Antibody Fv variants against ribosomal silencing factor RsfS

The target is RsfS from Nitrospinota, a member of a protein family that keeps the large and small ribosomal subunits from joining. The site spans strands, helices and loops, with exposed aromatic and aliphatic side chains set among several acidic ones.

Target sequence: MRESLSELQQLVVDAATEKKASNIILLDLRNRTDLTDYFLICSGNSKVQVQAIADNILEKTSGTPYDAVAQEGYQQGNWVILDLGDMIVHIFLQEVRTHFDLERLWGDVPVIAAMSE

Starting Fv: VH: QVQLVQSGAEVKKPGASVKVSCKASGYTFKNYPIHWVRQAPGQGLEWMGYIILVLGNTNYHQNFKDRVTMTRDTSISTAYMELSRLRSDDTAVYYCARNRGVSLMDAQFEPWGQGTTVTVSS VL: DIVMSQSPSSLSASVGDRVTITCKSSQSLYLEGVDENFLAWYQQKPGKSPKLLIYWASNRASGVPDRFSGSGSGTDFTLTISSLQPEDFATYYCQQFLSGITFGQGTKLEIK

Modelled complex:
């Protein structure tokens, strides 16, 4: 099936999927804020997997127009944020995502894509 | 250097409102939640709530929920806290404080603003 | 709300003394998947804003002297100053951040 995702969106989704990220959600912020265009939210089941997802996204975006301008939380592996400018990627340890009920933060934001497990 | 600078002291009458500003510098403002904490004279620290800068959504402590509004203007890296229907027991120093990490779960505060004294007297 | 109780409320000590301040939470602050205790300690000198001393129960924040240490787990936590210095005159607060945000009532430390 042909995806209607942008180049950046497809690149990040594919990089996360390669490392078996779960609960991937792509959100459209263009009508909510001008600070970024998209959130990509996904989870890993361990701190090591969270770091591996982050590493792969950074590797695939390095040397492209989508180079990360900032990253946070990598060493702890609980909630990693990669700021790609037009997209902010959130990589959660799933237990953190569930415990803090973080889904409520974006529950009213339009969903472009959602992929469970 | 990472820094939060707050607006100056305010003197208000009961029933009025106060709006305190908190200007950030030295870091990517949009990525870190801002919390507001107050301290009445001779008393401890009381958490009031936070704002998520990218989304603009907020979480207020129940004691303030119907009187506090937290906002931001990301174009000037500034967060605001407005407290309405002021009472004499709202006399306090009001602090803004940055989440230590970008994650809400890392809600340990560094840095703090210098504080804004709000005095409510008849 | 998770209630945070500190003891003592105040104390006086001499330069060079070992000082211990305790903080007890109404429920465990440990989260297994994160493998951390959601507790911080702050120092506040008169007329100044609070300063983060200890994060995640036991880690010293940047620039904090190694005479400050945090310990404990679950519901019982301790801030220790191993050799009190004159500049340590302050009020100390613990804070939980597992469920909402609450602070202990503070411990005022006076230097003799």
């Amino acid at each position: 099936m042909r995806e209607s995702l942008s180049e950046l969106q497809q690149l990040v989704v594919d990089a996360a999927t390669e490392k078996k990220a779960s609960n991937i959600i792509l959100l459209d912020l263009r009508n909510r804020t001008d600070l970024t265009d998209y959130f990509l939210i996904c989870s890993g089941n361990s701190k090591v997997q969270v770091q591996a997802i982050a590493d792969n996204i950074l590797e695939k975006t390095s040397g492209t127009p989508y180079d990360a301008v900032a990253q946070e939380g990598y060493q702890q592996g609980n909630w990693v944020i990669l700021d790609l400018g037009d997209m902010i990627v959130h990589i959660f340890l799933q237990e953190v995502r569930t415990h803090f009920d973080l889904e409520r933060l974006w529950g009213d934001v339009p969903v472009i894509a959602a992929m469970s497990e | 250097q990472v820094q939060l600078v707050q607006s100056g002291a305010e003197v208000k009458k009961p029933g009025a409102s106060v709006k305190v500003s908190c200007k950030a510098s030295g870091y990517t403002f949009k990525n870190y939640p801002i919390h507001w904490v107050r301290q009445a004279p001779g008393q401890g620290l009381e958490w009031m709530g936070y704002i998520i800068l990218v989304l603009g959504n907020t979480n207020y402590h129940q004691n303030f929920k119907d009187r506090v509004t937290m906002t931001r203007d990301t174009s000037i890296s500034t967060a605001y806290m407005e407290l309405s229907r002021l009472r004499s027991d709202d006399t306090a120093v009001y602090y803004c404080a940055r989440n230590r990490g970008v994650s809400l779960m890392d809600a340990q505060f560094e840095p703090w603003g210098q504080g804004t004294t709000v005095t409510v007297s008849s | 709300d998770i209630v945070m109780s500190q003891s003592p409320s105040s104390l006086s000590a001499s330069v060079g003394d070992r000082v211990t301040i305790t903080c007890k939470s109404s429920q465990s602050l440990y989260l297994e998947g994160v493998d951390e205790n959601f507790l911080a300690w702050y120092q506040q000198k008169p007329g100044k804003s609070p300063k983060l001393l200890i994060y995640w129960a036991s880690n010293r924040a940047s620039g904090v002297p190694d005479r400050f240490s945090g310990s404990g787990s679950g519901t019982d936590f301790t801030l220790t100053i191993s050799s009190l210095q004159p500049e340590d005159f302050a009020t100390y607060y613990c804070q939980q951040f597992l469920s909402g945000i609450t602070f202990g009532q503070g411990t005022k430390l006076e230097i003799k």

All structures and outcomes here are computed, not measured: a model judges binding from predicted interfaces. Numbering is sequential along each chain and follows no antibody scheme. Binder residues are marked VH or VL, and unmarked residues belong to the target. Each variant is compared with its parent, the best design so far.

1. VH Y32K+V102W ranks far better than the starting Fv and becomes the parent. In CDR-H3, VH V102 touches only E72 and I81, whereas tryptophan also covers A70, Q71 and D83 and makes a backbone hydrogen bond to E72. VH M105 picks up W79 as well. In CDR-H1, VH K32 gives up the tyrosine's packing and hydrogen bond with E72 and finds no lasting partner. A broad ring lying across the target's strands is a plausible source of the gain, though the two changes are not separated here.

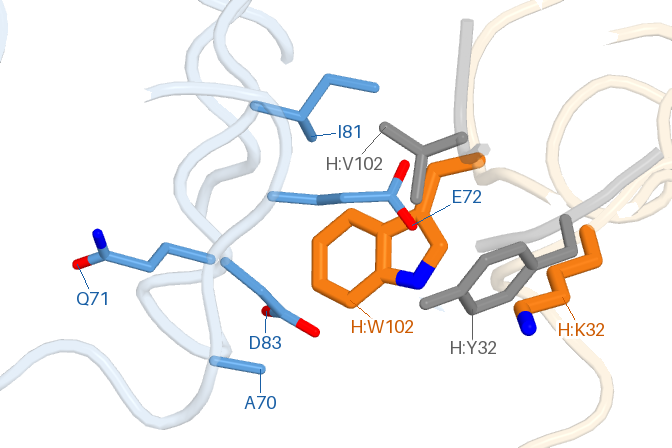
VH V102W and Y32K with target A70, Q71, E72, I81 and D83, showing old side chains in gray, new ones in orange and target residues in blue. Dashes in these pictures mark polar contacts in a single prediction; the text follows the consensus of the predictions, so the two can differ.

2. VH S103E + VL F38L comes out behind in the prediction. The glutamate rests against W79 as the serine does, but the leucine all but loses the contact between VL F38 and F100. VL L31 now reaches F100, and VH W102 adds a hydrogen bond to E72. The cost may lie in losing an aromatic pair, in placing a charge beside W79, or in both.

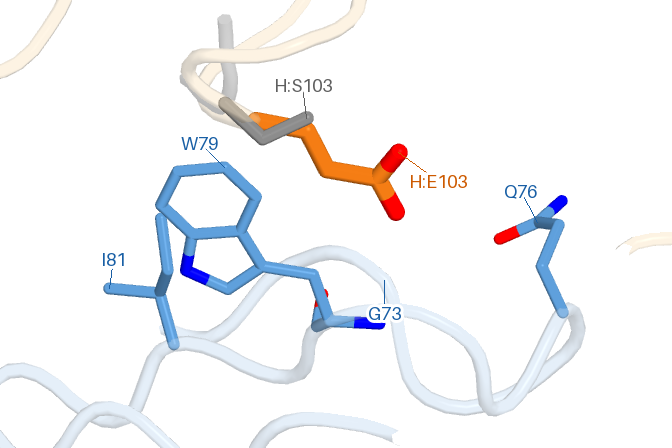
VH S103E with target G73, Q76, W79 and I81.

3. With VH Y50F+W102N, predicted binding is reduced. Either ring at VH 50 only grazes target L105. Asparagine at VH 102 hydrogen bonds to E72 and still meets I81, but gives up A70, Q71 and D83, while VH M105 leaves W79. A salt bridge from VH K32 to E72 and a contact from VH I52 to target L105 do not compensate, which fits the idea that the tryptophan's coverage matters.

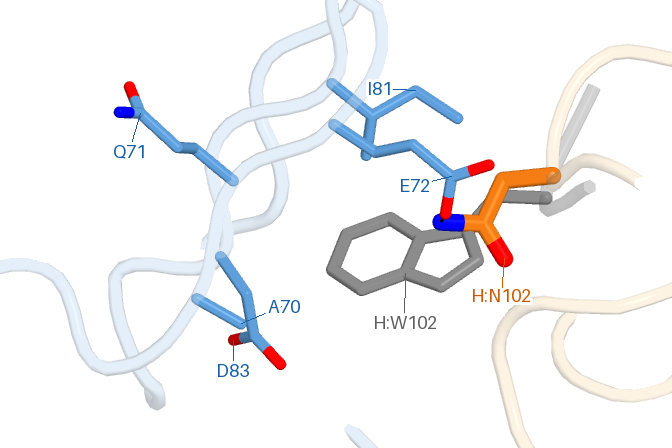
VH W102N beside target A70, Q71, E72, I81 and D83.

4. VH S103G ranks worse. Without a side chain, this position hardly reaches W79. Its neighbor VH W102 loses A70 and Q71, and VH V54 trades packing on F39 for T33. The serine probably contributes both a small contact and some restraint on CDR-H3, which flexible glycine would loosen.

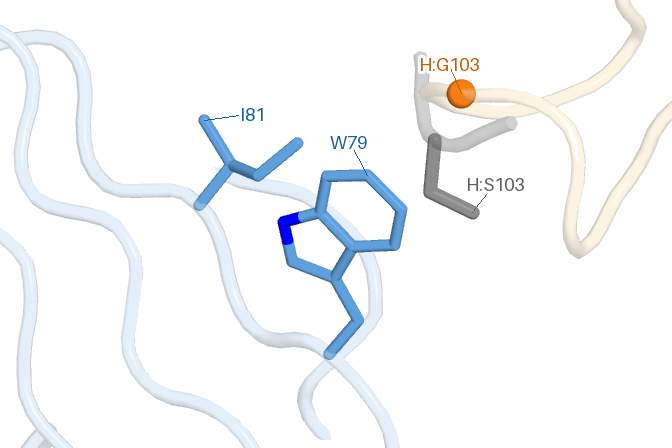
VH S103G next to target W79 and I81.

5. The predicted effect of VH S103A+M105L is negative. Alanine keeps the W79 contact, and leucine holds W79, V96 and F100 but misses N78, which methionine reaches. VH W102 again loses A70 and Q71. New contacts elsewhere, including a salt bridge from VH K32 to E72, appear not to offset a poorer seating of CDR-H3, for which either change could be responsible.

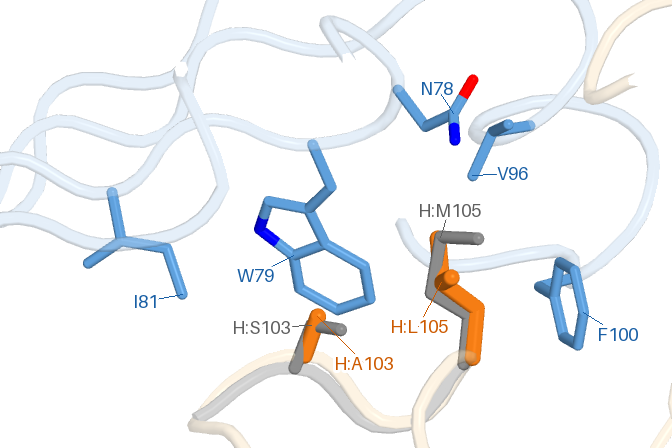
VH M105L and S103A among target N78, W79, I81, V96 and F100.

6. VH M105P also ranks worse than the parent. Proline stays against W79 and F100 but lets go of N78 and V96, while VH K32 pairs with E72. Together with the leucine variant, this suggests that methionine's long, flexible side chain spans the patch better than a compact one.

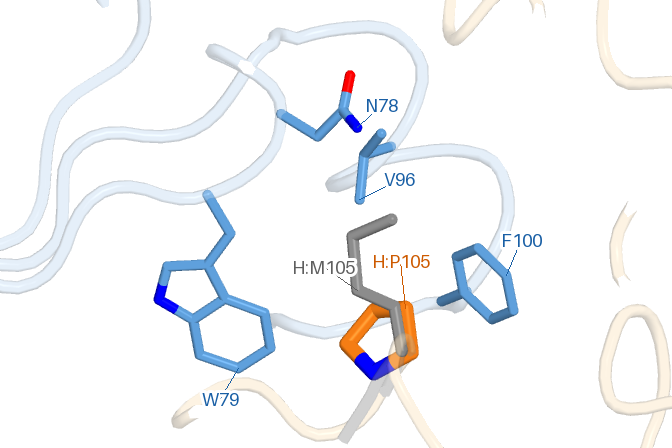
VH M105P with target N78, W79, V96 and F100.

7. VL G33R+V34Q falls far behind in the prediction. In the parent, CDR-L1 makes two backbone hydrogen bonds, from VL G33 to E95 and from VL V34 to K47, and the valine leans on N78. These give way to an arginine that packs and forms a salt bridge with E95, and a glutamine that hydrogen bonds to N78. The new pairings look sensible, but flexible side chains may be a poor substitute for a close backbone fit.

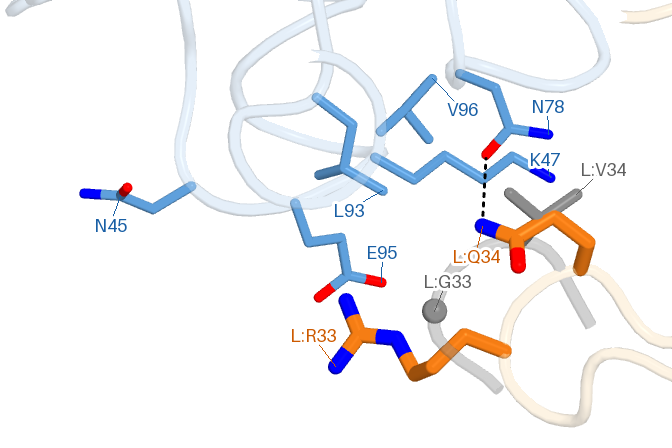
VL V34Q and G33R near target K47, N78, E95 and V96.

8. VL L98Y improves predicted binding and is carried forward. Both leucine and tyrosine at this CDR-L3 position lie against H99 and make a backbone hydrogen bond to it, and the only added contact is between VL L31 and E95. An aromatic ring may suit the histidine better, although the contacts alone say little about why.

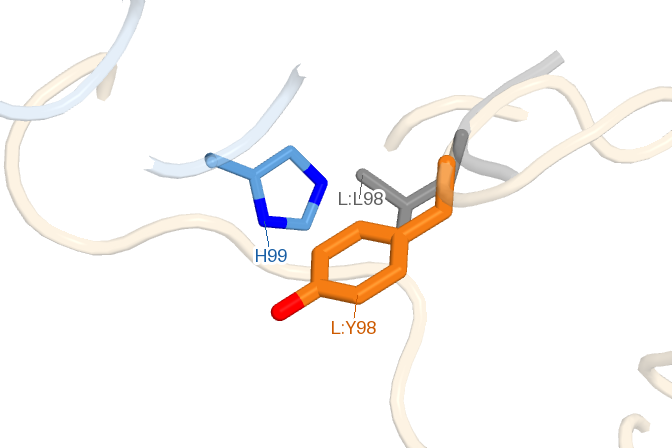
VL L98Y beside target H99.

9. VL D35Y+Y98R ranks far worse than the new parent. Arginine still touches H99 but loses the backbone hydrogen bond, while the tyrosine at VL 35, replacing an unengaged aspartate, only brushes K47. VL L31 and VL G33 both lose E95, and VH M105 loses V96. CDR-H1 gains hydrogen bonds to L35 and D83, but the looser hold on the helix bearing E95 and H99 seems to count for more.

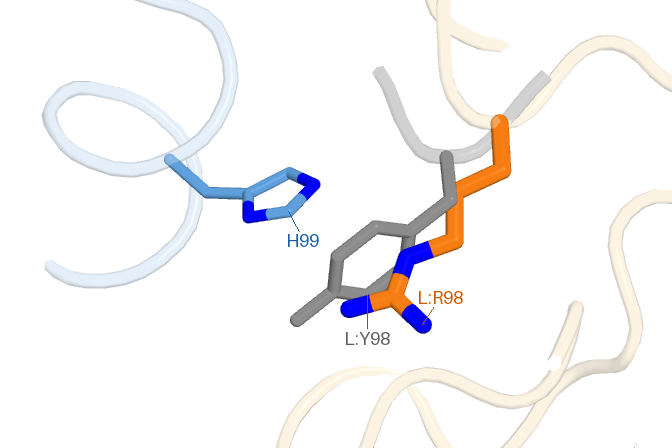
VL Y98R with target H99.

10. Predicted binding drops with VH N57D + VL Y98H. In CDR-H2, VH N57 hydrogen bonds to R32 and to the backbone of target L105. Aspartate makes a salt bridge with R32, but forfeits the backbone bond and brings its negative charge close to D108. Histidine preserves both kinds of contact with H99. The aspartate has the more visible liabilities, though the smaller ring at VL 98 may also contribute.

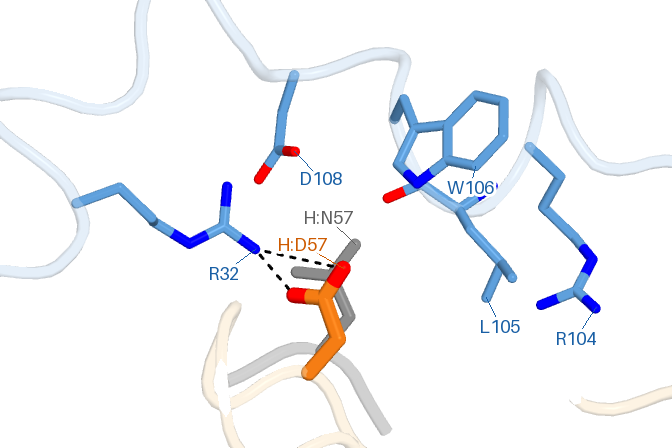
VH N57D among target R32, R104, L105, W106 and D108.

11. VH S103L has a large negative predicted effect. Leucine contacts W79 just as serine does, and VH K30 even gains a hydrogen bond to the backbone of L35, so the contacts do not explain the loss. Since glycine also ranks worse, as do the pairs containing alanine or glutamate, the position may need a side chain that is both small and polar.

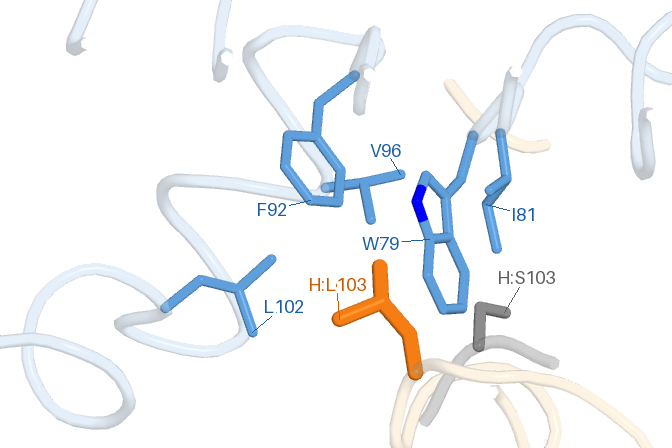
VH S103L with target W79, I81, F92, V96 and L102.

12. VL V34Y+F38V ranks far worse, and the model cannot place this Fv on the target with confidence. In the parent, VL V34 engages K47 and N78, and VL F38 sits against F100. Enlarging one while shrinking the other could disrupt CDR-L1, but there are no reliable new contacts to check that against.

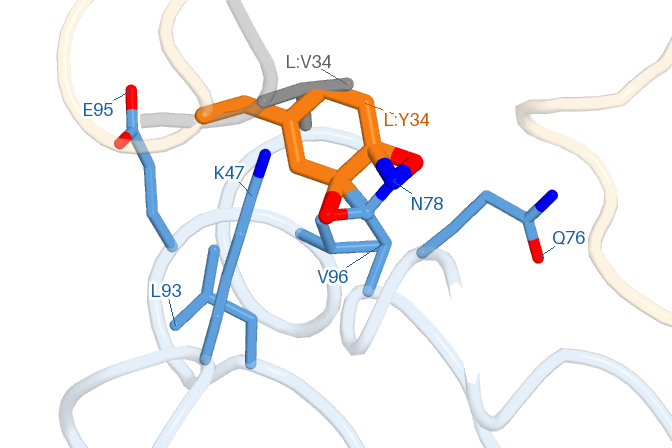
VL V34Y with target K47, Q76, N78, L93, E95 and V96.

13. VH K30H+N59D leaves predicted binding essentially unchanged, so the parent stays. Histidine retains the lysine's packing on L35 but not its salt bridge to D83. VH 59, previously unengaged, gains a salt bridge to R104, while VH N57 loses its hydrogen bond to R32. The gains and losses may cancel, or each may matter little.

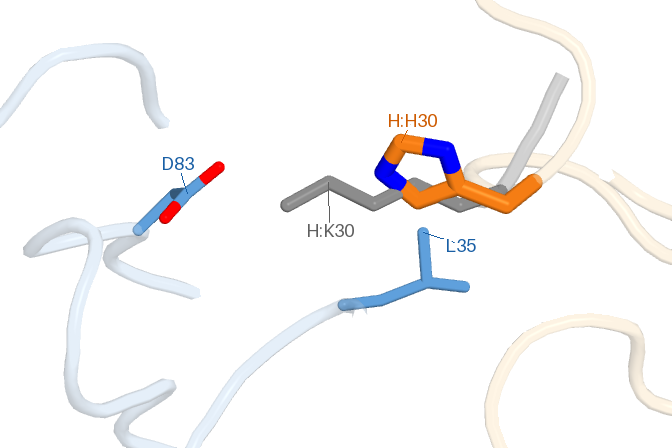
VH K30H near target L35 and D83.

14. VL V34F+Y98L comes out far behind in the prediction. Phenylalanine keeps the valine's contacts and adds a backbone hydrogen bond to N78 and packing on V96, while VL D35 forms a salt bridge with K47. However, the leucine leaves H99 for F100, VH M105 loses N78, and VL L31 loses E95. Leucine at VL 98 does hold H99 in the earlier parent, so the bulky VL F34 may be displacing its neighbors, compounding the loss of the tyrosine.

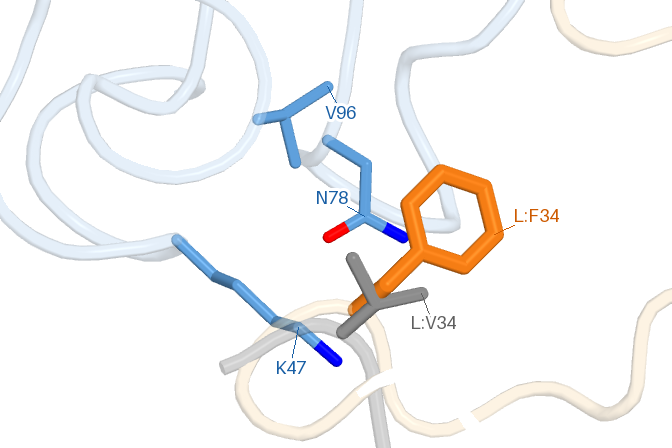
VL V34F beside target K47, N78 and V96.

15. VH N31Y+V54I ranks better, and both changes are kept. Where asparagine scarcely reaches D83, tyrosine packs against A70 and D83 and hydrogen bonds to the latter. Isoleucine retains the valine's contacts with F39 and I88, adding L35 and a backbone hydrogen bond to T33. Nearby, VH K30 loses L35, and VH L55 exchanges F39 and a backbone bond to R32 for packing on R32 and V109. Both larger side chains plausibly fill available space, but neither is tested alone.

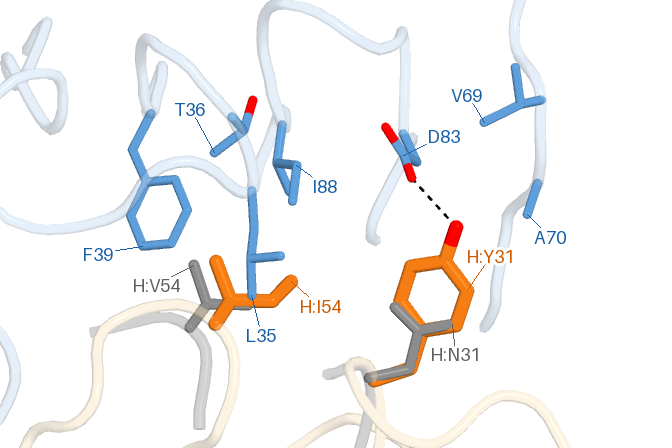
VH V54I and N31Y among target L35, F39, A70, D83 and I88.

16. For VH L104K + VL Y98Q, the predicted effect is negative. The leucine only skims W79, F100 and target L105, whereas lysine packs against target W79, L102 and L105. Glutamine keeps the backbone bond to H99 but replaces ring packing with another hydrogen bond. VH M105 gains V96, and VH L55 loses R32. A charge in hydrophobic surroundings, the missing ring, or both could account for the result.

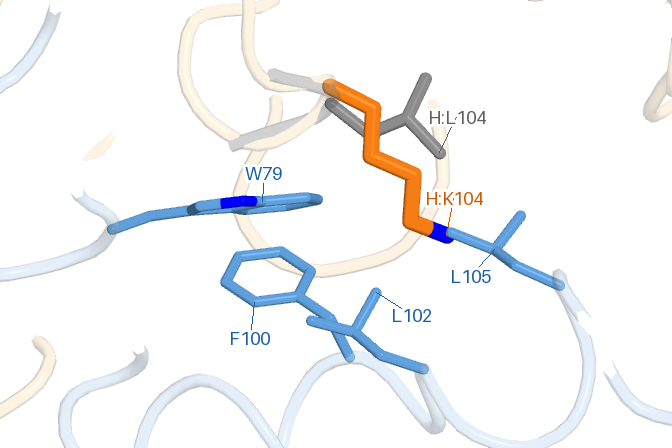
VH L104K with target W79, F100, L102 and L105.

The best design overall is variant 15, which carries VH N31Y+Y32K+V54I+V102W and VL L98Y. It ranks far better than the start, and its interface is predicted with confidence.

Final Fv: VH: QVQLVQSGAEVKKPGASVKVSCKASGYTFKYKPIHWVRQAPGQGLEWMGYIILILGNTNYHQNFKDRVTMTRDTSISTAYMELSRLRSDDTAVYYCARNRGWSLMDAQFEPWGQGTTVTVSS VL: DIVMSQSPSSLSASVGDRVTITCKSSQSLYLEGVDENFLAWYQQKPGKSPKLLIYWASNRASGVPDRFSGSGSGTDFTLTISSLQPEDFATYYCQQFYSGITFGQGTKLEIK

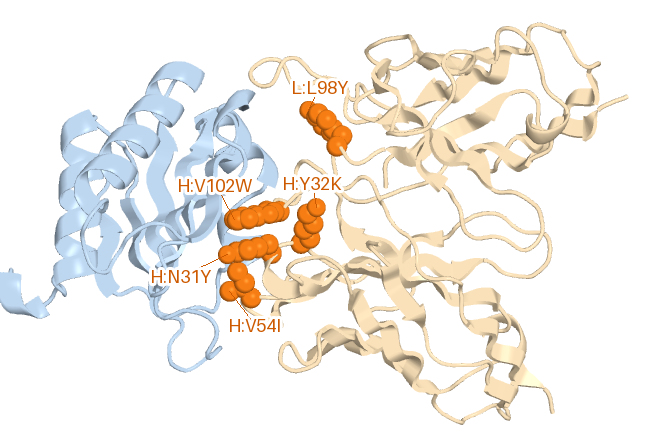
The whole final complex, with the target in pale blue, the binder in pale orange and side chains that differ from the start as orange spheres.

Against this site, the predictions favor a broad aromatic side chain at VH 102, where tryptophan covers A70, Q71, E72 and I81. Next to it they prefer a small serine at VH 103 against W79, and a flexible methionine at VH 105 reaching N78, W79 and F100. Tyrosine at VH 31 and isoleucine at VH 54 are favored as a pair, one meeting D83 and the other the hydrophobic patch of L35, F39 and I88. In the light chain, the preference is for tyrosine at VL 98 against H99 and for a CDR-L1 that keeps VL G33, VL V34 and VL F38, with its backbone hydrogen bonds to E95 and K47.

The clearest things to avoid are glycine or leucine at VH 103 and proline at VH 105. On the less direct evidence of paired changes, the predictions also disfavor larger residues at VL 33 and 34, smaller ones at VL 38, replacing the tyrosine at VL 98, and new charges at VH 57, 103 or 104. An added salt bridge or hydrogen bond tends not to improve predicted binding when it comes at the expense of existing packing or backbone bonds.